Researcher: This site mixes greasy helical side chains with loop backbone and scattered charges. How can an antibody cover the grease while satisfying the polar groups? The target is a DUF7768 domain-containing protein from Campylobacter, possibly just one domain of it.

The target sequence: MKRTMRLVYVASPYASISVAKDENQRRQYAKKIAIRECQKVIGAGYEPISPVLAFCDVFDESDRERVMNACFELLSSCSYILCKKRL

The starting antibody Fv: VH: EVQLVQSGAEVKKPGESLKISCKGSGYKYKYPFVGWVRQMPGKGLEWMGVIIIRNSFKRYSPSFQGQVTISADKSISTAYLQWSSLKASDTAMYYCARGGKFDYYGGIYLEMDVWGKGTTVTVSS VL: QSVLTQPPSASGTPGQRVTISCSGSSSDDGDYRVYWYQQLPGTAPKLFIYRNNKRPSGVPDRFSGSKSGTSASLAISGLRSEDEADYYCAASEPNRFSYVFGTGTKVTVL

Predicted starting complex, target first:
Amino acid sequence: MKRTMRLVYVASPYASISVAKDENQRRQYAKKIAIRECQKVIGAGYEPISPVLAFCDVFDESDRERVMNACFELLSSCSYILCKKRL
Amino acid sequence: EVQLVQSGAEVKKPGESLKISCKGSGYKYKYPFVGWVRQMPGKGLEWMGVIIIRNSFKRYSPSFQGQVTISADKSISTAYLQWSSLKASDTAMYYCARGGKFDYYGGIYLEMDVWGKGTTVTVSS
Amino acid sequence: QSVLTQPPSASGTPGQRVTISCSGSSSDDGDYRVYWYQQLPGTAPKLFIYRNNKRPSGVPDRFSGSKSGTSASLAISGLRSEDEADYYCAASEPNRFSYVFGTGTKVTVL
């Protein structure tokens, strides 16, 4: 029973997206960026997981603590992390 | 309340190995990273690298890549800094710090808001 | 490779305003965040400013940070004798594993 999954945590911006004028626009920009970064992971032969794509339409911003807990659990389960650098 | 407890001062000779430790409870959901910082006597602060305790993901400063090993034991919430062969130039104060924070949806800021008291390492013949 | 340059020293008398510059490049277009640390003699550094201009709880509001382009500044208004310490800037781009400290500034209260 060997590791067969190369799961990669995709760290990408959300709150720091300054060009957005409202929350809907920020969400859409964040999702576009997260998709692009996930596609880089797929192109490198790995399996991506993005907290933005997983959570931003699921959790309310008022649940910030809960979202951060979820991100930590997700990060702890990944073999790798992508932070705007090559894998 | 987060505290980082570092191992005691070390006096070593060149060529000896050393592993120093940093234990804390602050390696939870908000602050998954532990950073290491060197301060040579009379000199400034130098970032050495960072580790995620839970999965041992780590990154080194280019200046320290290949010179030290950063590791962790998640079962006791402890990070380590290790040399296989000490040099006199390794004489310094070594700090650990809580070294990262999440953005809203898992983006990462490297920042060091809680520091250990440091471990003095003296390497001399 | 990246170097953040600070003046080696700065001084003022009690009540004055002292500013400390931090200049250099750690990334292209300046998408980095600046941090400031106070180090009292014989103690560990303490975070005083994070993400350019934010103060942690417990840091007096007479400490303020700013960033413009590739330059950043720490200002200490109403200088007090307990502010005599070394001050370090640092920079890191969000979502990257790159962190660098400045050269440090010794602040002396005359």

Modeller: Every structure and binding outcome here is computed, not measured. Numbering runs sequentially along each chain. Binder residues carry VH or VL, and unprefixed residues are the target's. Each step is compared with the current lead, initially the starting design.

Researcher: If we swap in VH Y105→V, does the binder hold on any differently?

Modeller: Yes, its predicted hold is far weaker. This CDR-H3 tyrosine packs against Y14, V52, F55, C56 and V67, whereas the valine variant has no reliable placement. Valine is probably too short to fill that hydrophobic pocket.

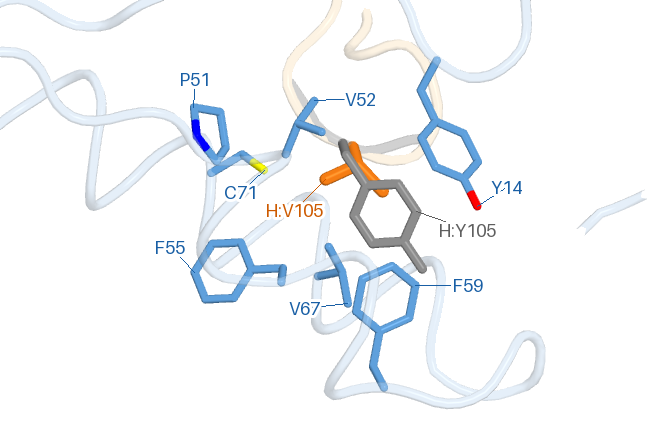
VH Y105→V near target Y14, V52 and F55, with the old side chain gray, the new one orange and target residues blue. Throughout, dashed lines are the polar contacts of just the one model drawn; the text counts only contacts that most of the models share.

Researcher: Is VH N55→K with VH I108→L worse than the current lead?

Modeller: Yes, it is predicted to be worse. VH N55 in CDR-H2 hydrogen-bonds to the backbone of L75 and C78, and VH I108 in CDR-H3 rests on A11. The variant's position is uncertain. Lysine may overshoot those backbone groups, but either edit could be responsible.

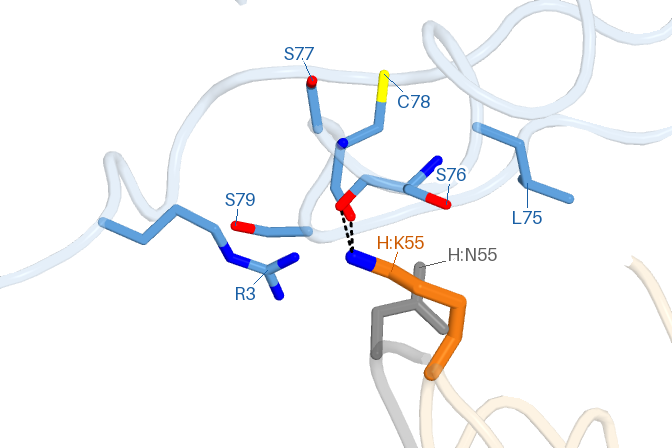
VH N55→K near target L75, S76 and C78.

Researcher: How would you classify the effect of VH N55→G with VH Y105→D?

Modeller: Predicted binding is greatly decreased, with no dependable pose. Glycine removes the hydrogen-bonding amide, and aspartate would bring charge into the hydrophobic pocket. Both are plausible costs.

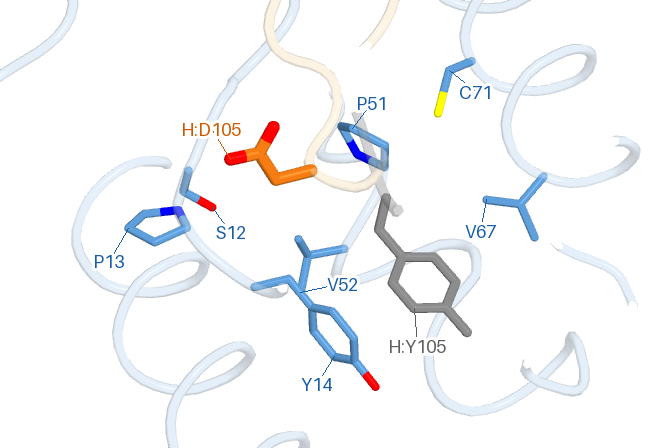
VH Y105→D near target Y14, V52 and V67.

Researcher: Tighter or looser after VH F102→Y?

Modeller: Looser, by prediction. This CDR-H3 phenylalanine lies against M68, C71, F72 and L75, while the tyrosine variant cannot be placed confidently. The added hydroxyl may lack room or a polar partner on that helix face.

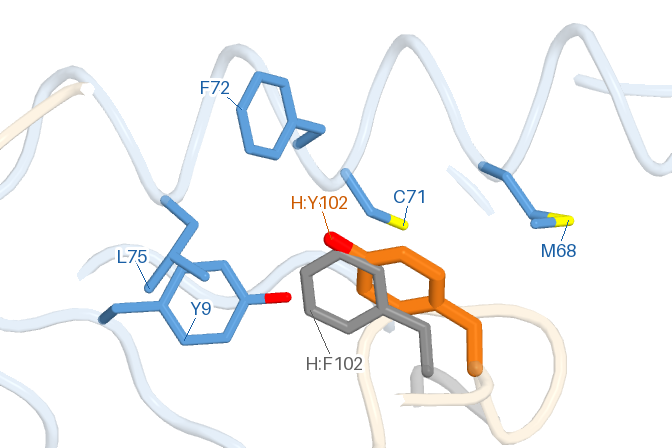
VH F102→Y near target M68, C71, F72 and L75.

Researcher: Is VH I52→F with VH F57→I an upgrade or a downgrade?

Modeller: A predicted upgrade, and it becomes the current lead. VH I52 packs only on L75, while phenylalanine also reaches F72 and S76. VH F57 meets I81, while isoleucine adds S79 and Y80. VH R59 gains a hydrogen bond to the I81 backbone too. Broader CDR-H2 packing probably helps, though neither edit can be credited alone.

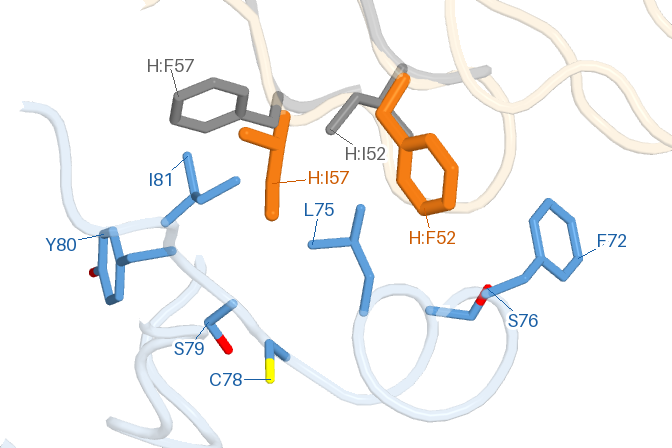
VH I52→F and VH F57→I near target F72, L75, S76, Y80 and I81.

Researcher: Does VH F52→R change the hold?

Modeller: Yes, the modelled hold drops sharply, and no trustworthy pose emerges. A flexible, charged arginine presumably suits F72 and L75 much less than the ring does.

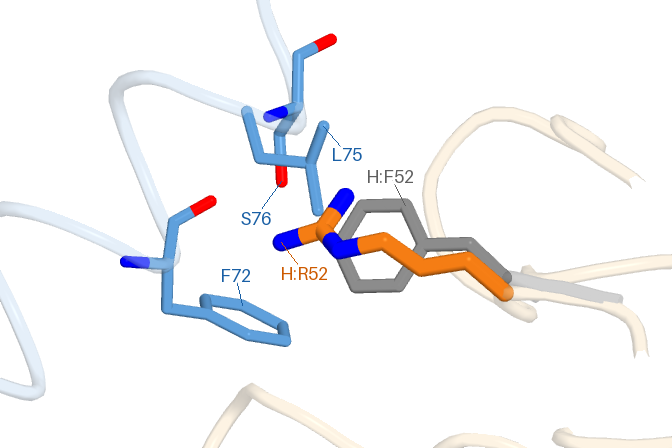
VH F52→R, laid onto the earlier design's pose, near target F72, L75 and S76.

Researcher: Is VH F102→M with VL S98→D worse?

Modeller: No, it is predicted to be better, and both edits carry forward. Methionine keeps C71 and F72 from the ring's contacts and stays nonpolar. VL 98 in CDR-L3 makes no steady contact either way. Nearby, VL R96 gains a salt bridge to E37, though it also approaches the like-charged K40. The VL E93 bridge to K84 goes, as do the VH R59 hydrogen bond and VH R54 packing on S76. With such mixed changes, the cause is unclear.

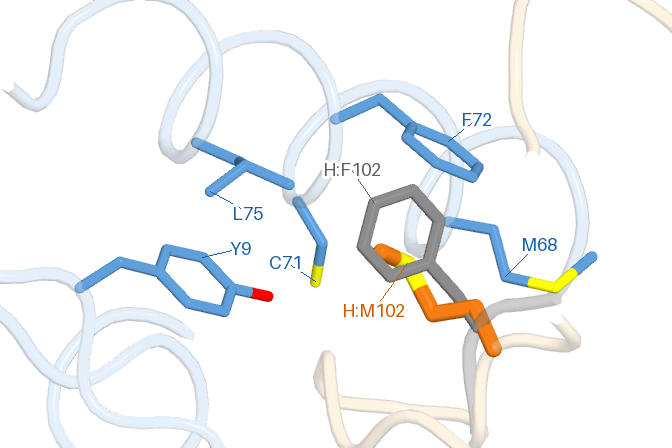
VH F102→M near target M68, C71, F72 and L75.

Researcher: Does VL N95→Q increase binding, decrease it or leave it unchanged?

Modeller: It decreases predicted binding. This CDR-L3 asparagine sits on A11 and S12. The longer glutamine moves to S12, P13 and K84, with a backbone hydrogen bond to K84. VL D29 and VL E93 gain salt bridges to K84, but VL R96 loses E37. More contacts need not mean a better fit.

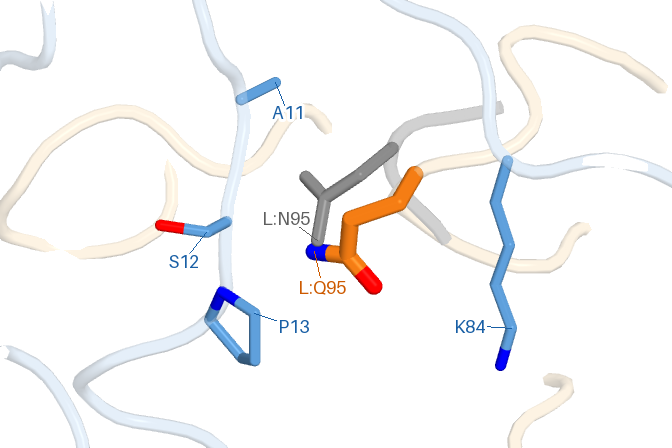
VL N95→Q near target A11, S12, P13 and K84.

Researcher: Tighter or looser with VH Y105→F and VL D31→Y?

Modeller: Looser, as computed. Phenylalanine keeps the tyrosine's pocket contacts, and VL 31 in CDR-L1 has no steady partner before or after. The VL R96 bridge to E37 disappears, but the edited residues' own contacts don't explain the decline.

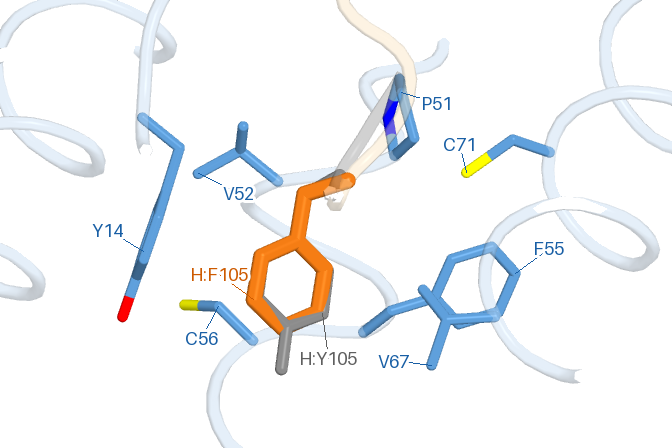
VH Y105→F near target Y14, V52, F55 and V67.

Researcher: Upgrade or downgrade for VH K58→S with VL N95→Q?

Modeller: A predicted downgrade. VH 58 in CDR-H2 has no lasting contact in either form. Glutamine again trades A11 for P13 and a backbone bond to K84, while VL R96 leaves E37 and lies against R86. This resembles the result for glutamine alone.

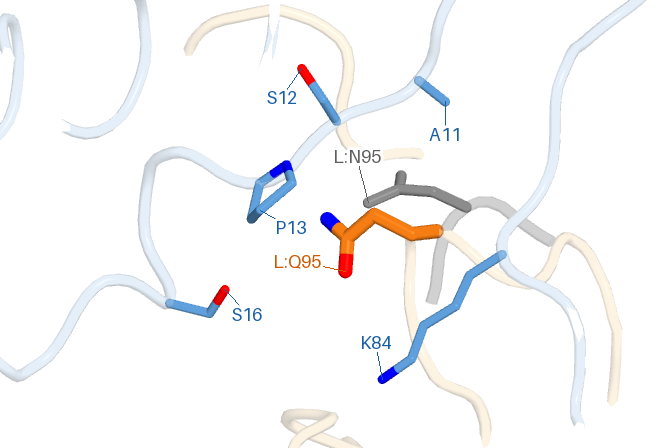
VL N95→Q near target A11, S12, P13 and K84.

Researcher: With VH G106→I, does the binder hold on differently?

Modeller: Yes, it is expected to lose much of its hold. This CDR-H3 glycine makes a backbone hydrogen bond to Y9. Isoleucine loses that and presses on P51. VL N95 slips off S12, and VL R96 exchanges E37 for the like-charged R86. I infer that the bulk displaces a close backbone approach.

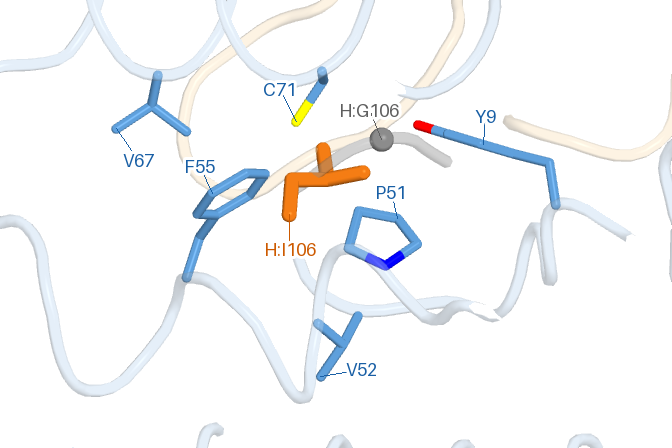
VH G106→I near target Y9, P51 and V52.

Researcher: Is VH Y104→G worse than the current lead?

Modeller: No, it is predicted to be better and takes over as the current lead. This CDR-H3 tyrosine packs on A15 and R64 and hydrogen-bonds to R64. Glycine gives up the packing but bonds to R64 through its backbone, and VH I57 gains C78. Shedding the ring may let the loop settle, since VH Y105 now also reaches F59 and E61.

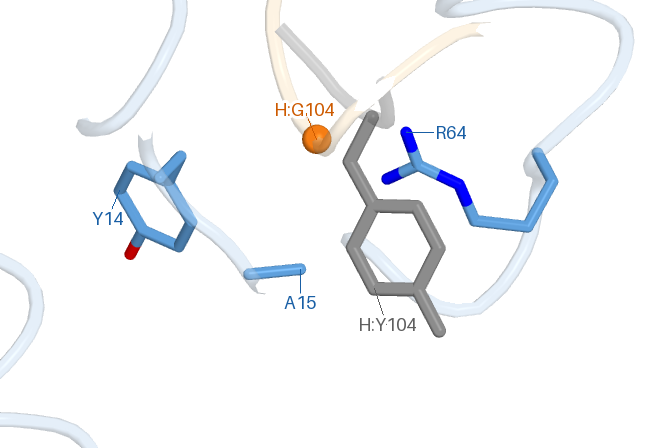
VH Y104→G near target Y14, A15 and R64.

Researcher: On this lead, how do you classify VH Y105→F with VL D31→Y?

Modeller: Predicted binding is decreased. Phenylalanine stays in the pocket but loses F59 and E61, and the VH G104 bond to R64 goes. VL Y31 now rests on K84, and a few other contacts come and go. The missing hydroxyl may matter, but the pairing leaves that open.

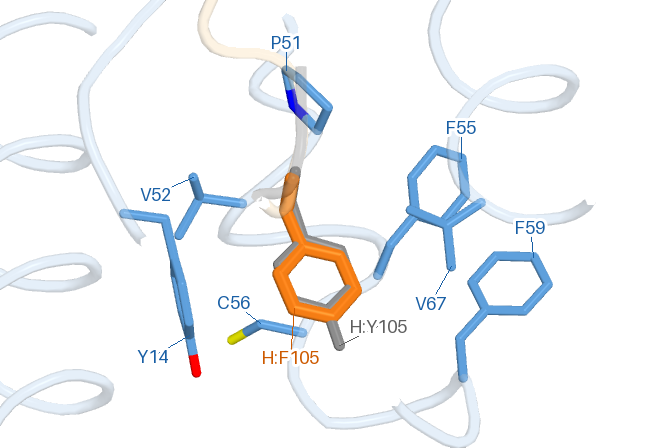
VH Y105→F near target Y14, F55, F59 and V67.

Researcher: And VL N95→Q on this lead, tighter or looser?

Modeller: Looser in the prediction. Glutamine leaves A11 and S12 for P13 and K84, and VL R96 again loses E37, despite VH D103 gaining contact with A15. The longer side chain seems to shift CDR-L3 unfavorably.

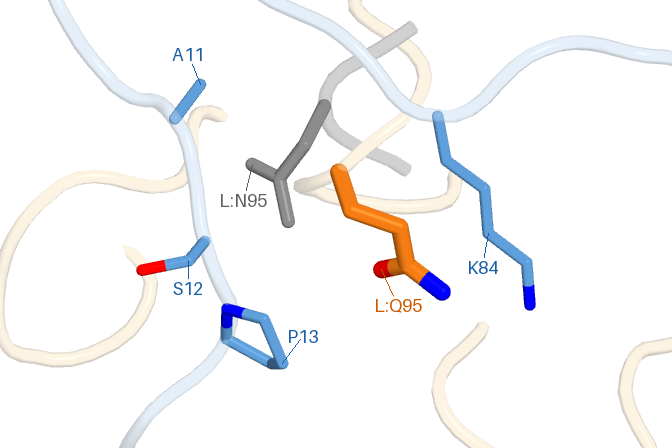
VL N95→Q near target A11, S12, P13 and K84.

Researcher: Is VH G107→P with VL G30→L an upgrade or a downgrade?

Modeller: A large predicted downgrade. VH G107 in CDR-H3 only grazes A11 and S12, whereas proline packs on P13. VL 30 in CDR-L1 has no steady contact either way. Some contacts appear, but VH I57 loses C78 and I81, and VH N55 loses its bond to the S76 backbone. Replacing either flexible glycine could distort a loop.

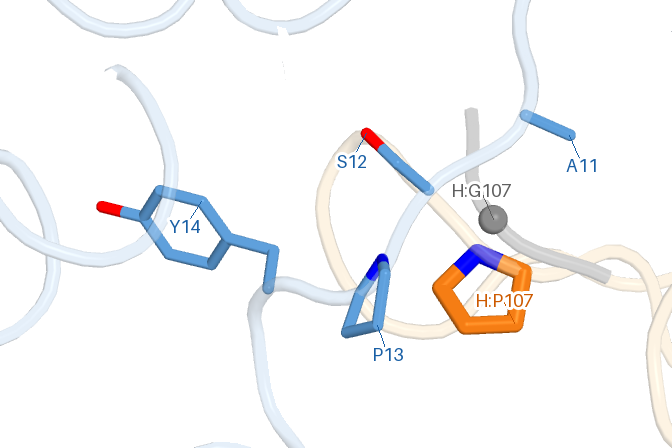
VH G107→P near target A11, S12 and P13.

Researcher: Do VH D103→F and VH Y105→F together change the hold?

Modeller: Yes, the predicted hold is much weaker. VH D103 in CDR-H3 only brushes A15, and its replacement only brushes A15 and R64. VH F105 keeps the pocket contacts, while VH I57 loses C78 and VL R96 loses E37. An exposed ring at VH 103 may be costly, but the contacts don't explain so large a drop.

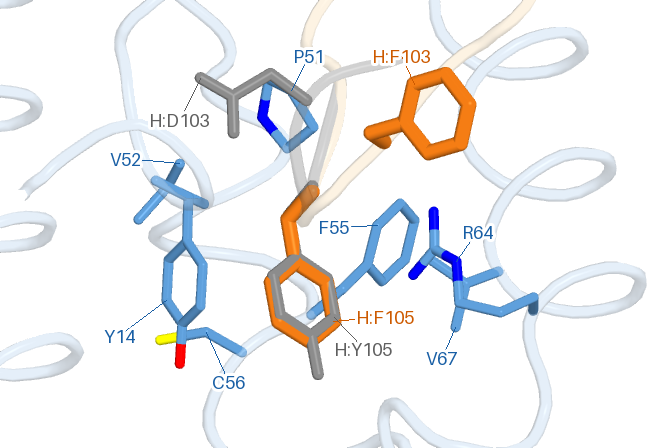
VH D103→F and VH Y105→F near target Y14, V52, F55 and R64.

Researcher: Which design comes out best overall?

Modeller: The one carrying VH I52→F, VH F57→I, VH F102→M, VH Y104→G and VL S98→D. Its interface is confidently modelled, and it is predicted to bind far better than the start.

Its sequences: VH: EVQLVQSGAEVKKPGESLKISCKGSGYKYKYPFVGWVRQMPGKGLEWMGVIFIRNSIKRYSPSFQGQVTISADKSISTAYLQWSSLKASDTAMYYCARGGKMDGYGGIYLEMDVWGKGTTVTVSS VL: QSVLTQPPSASGTPGQRVTISCSGSSSDDGDYRVYWYQQLPGTAPKLFIYRNNKRPSGVPDRFSGSKSGTSASLAISGLRSEDEADYYCAASEPNRFDYVFGTGTKVTVL

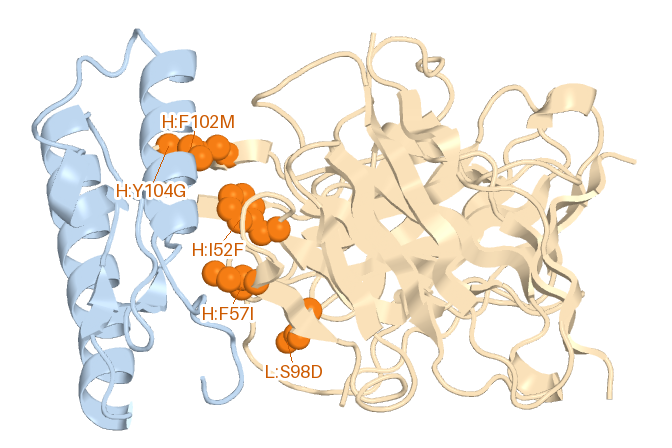
The whole final complex, with the target pale blue, the binder pale orange and side chains that differ from the start as orange spheres.

Researcher: What does this target want from a binder?

Modeller: The predictions favor tyrosine at VH 105 in the pocket around Y14, V52, F55 and V67, flanked by glycines whose backbones bond to R64 and Y9. They favor nonpolar cover for the F72 helix face, from phenylalanine at VH 52 and methionine at VH 102, with isoleucine at VH 57 along I81. At the edges, the best design keeps short amides at VH 55 and VL 95, and arginine at VL 96 beside E37.

They disfavor a small or charged residue at VH 105, arginine at VH 52, tyrosine at VH 102, bulk at VH 106 and glutamine at VL 95. Phenylalanine at VH 105 and proline at VH 107 also fare poorly, though only paired edits speak to those.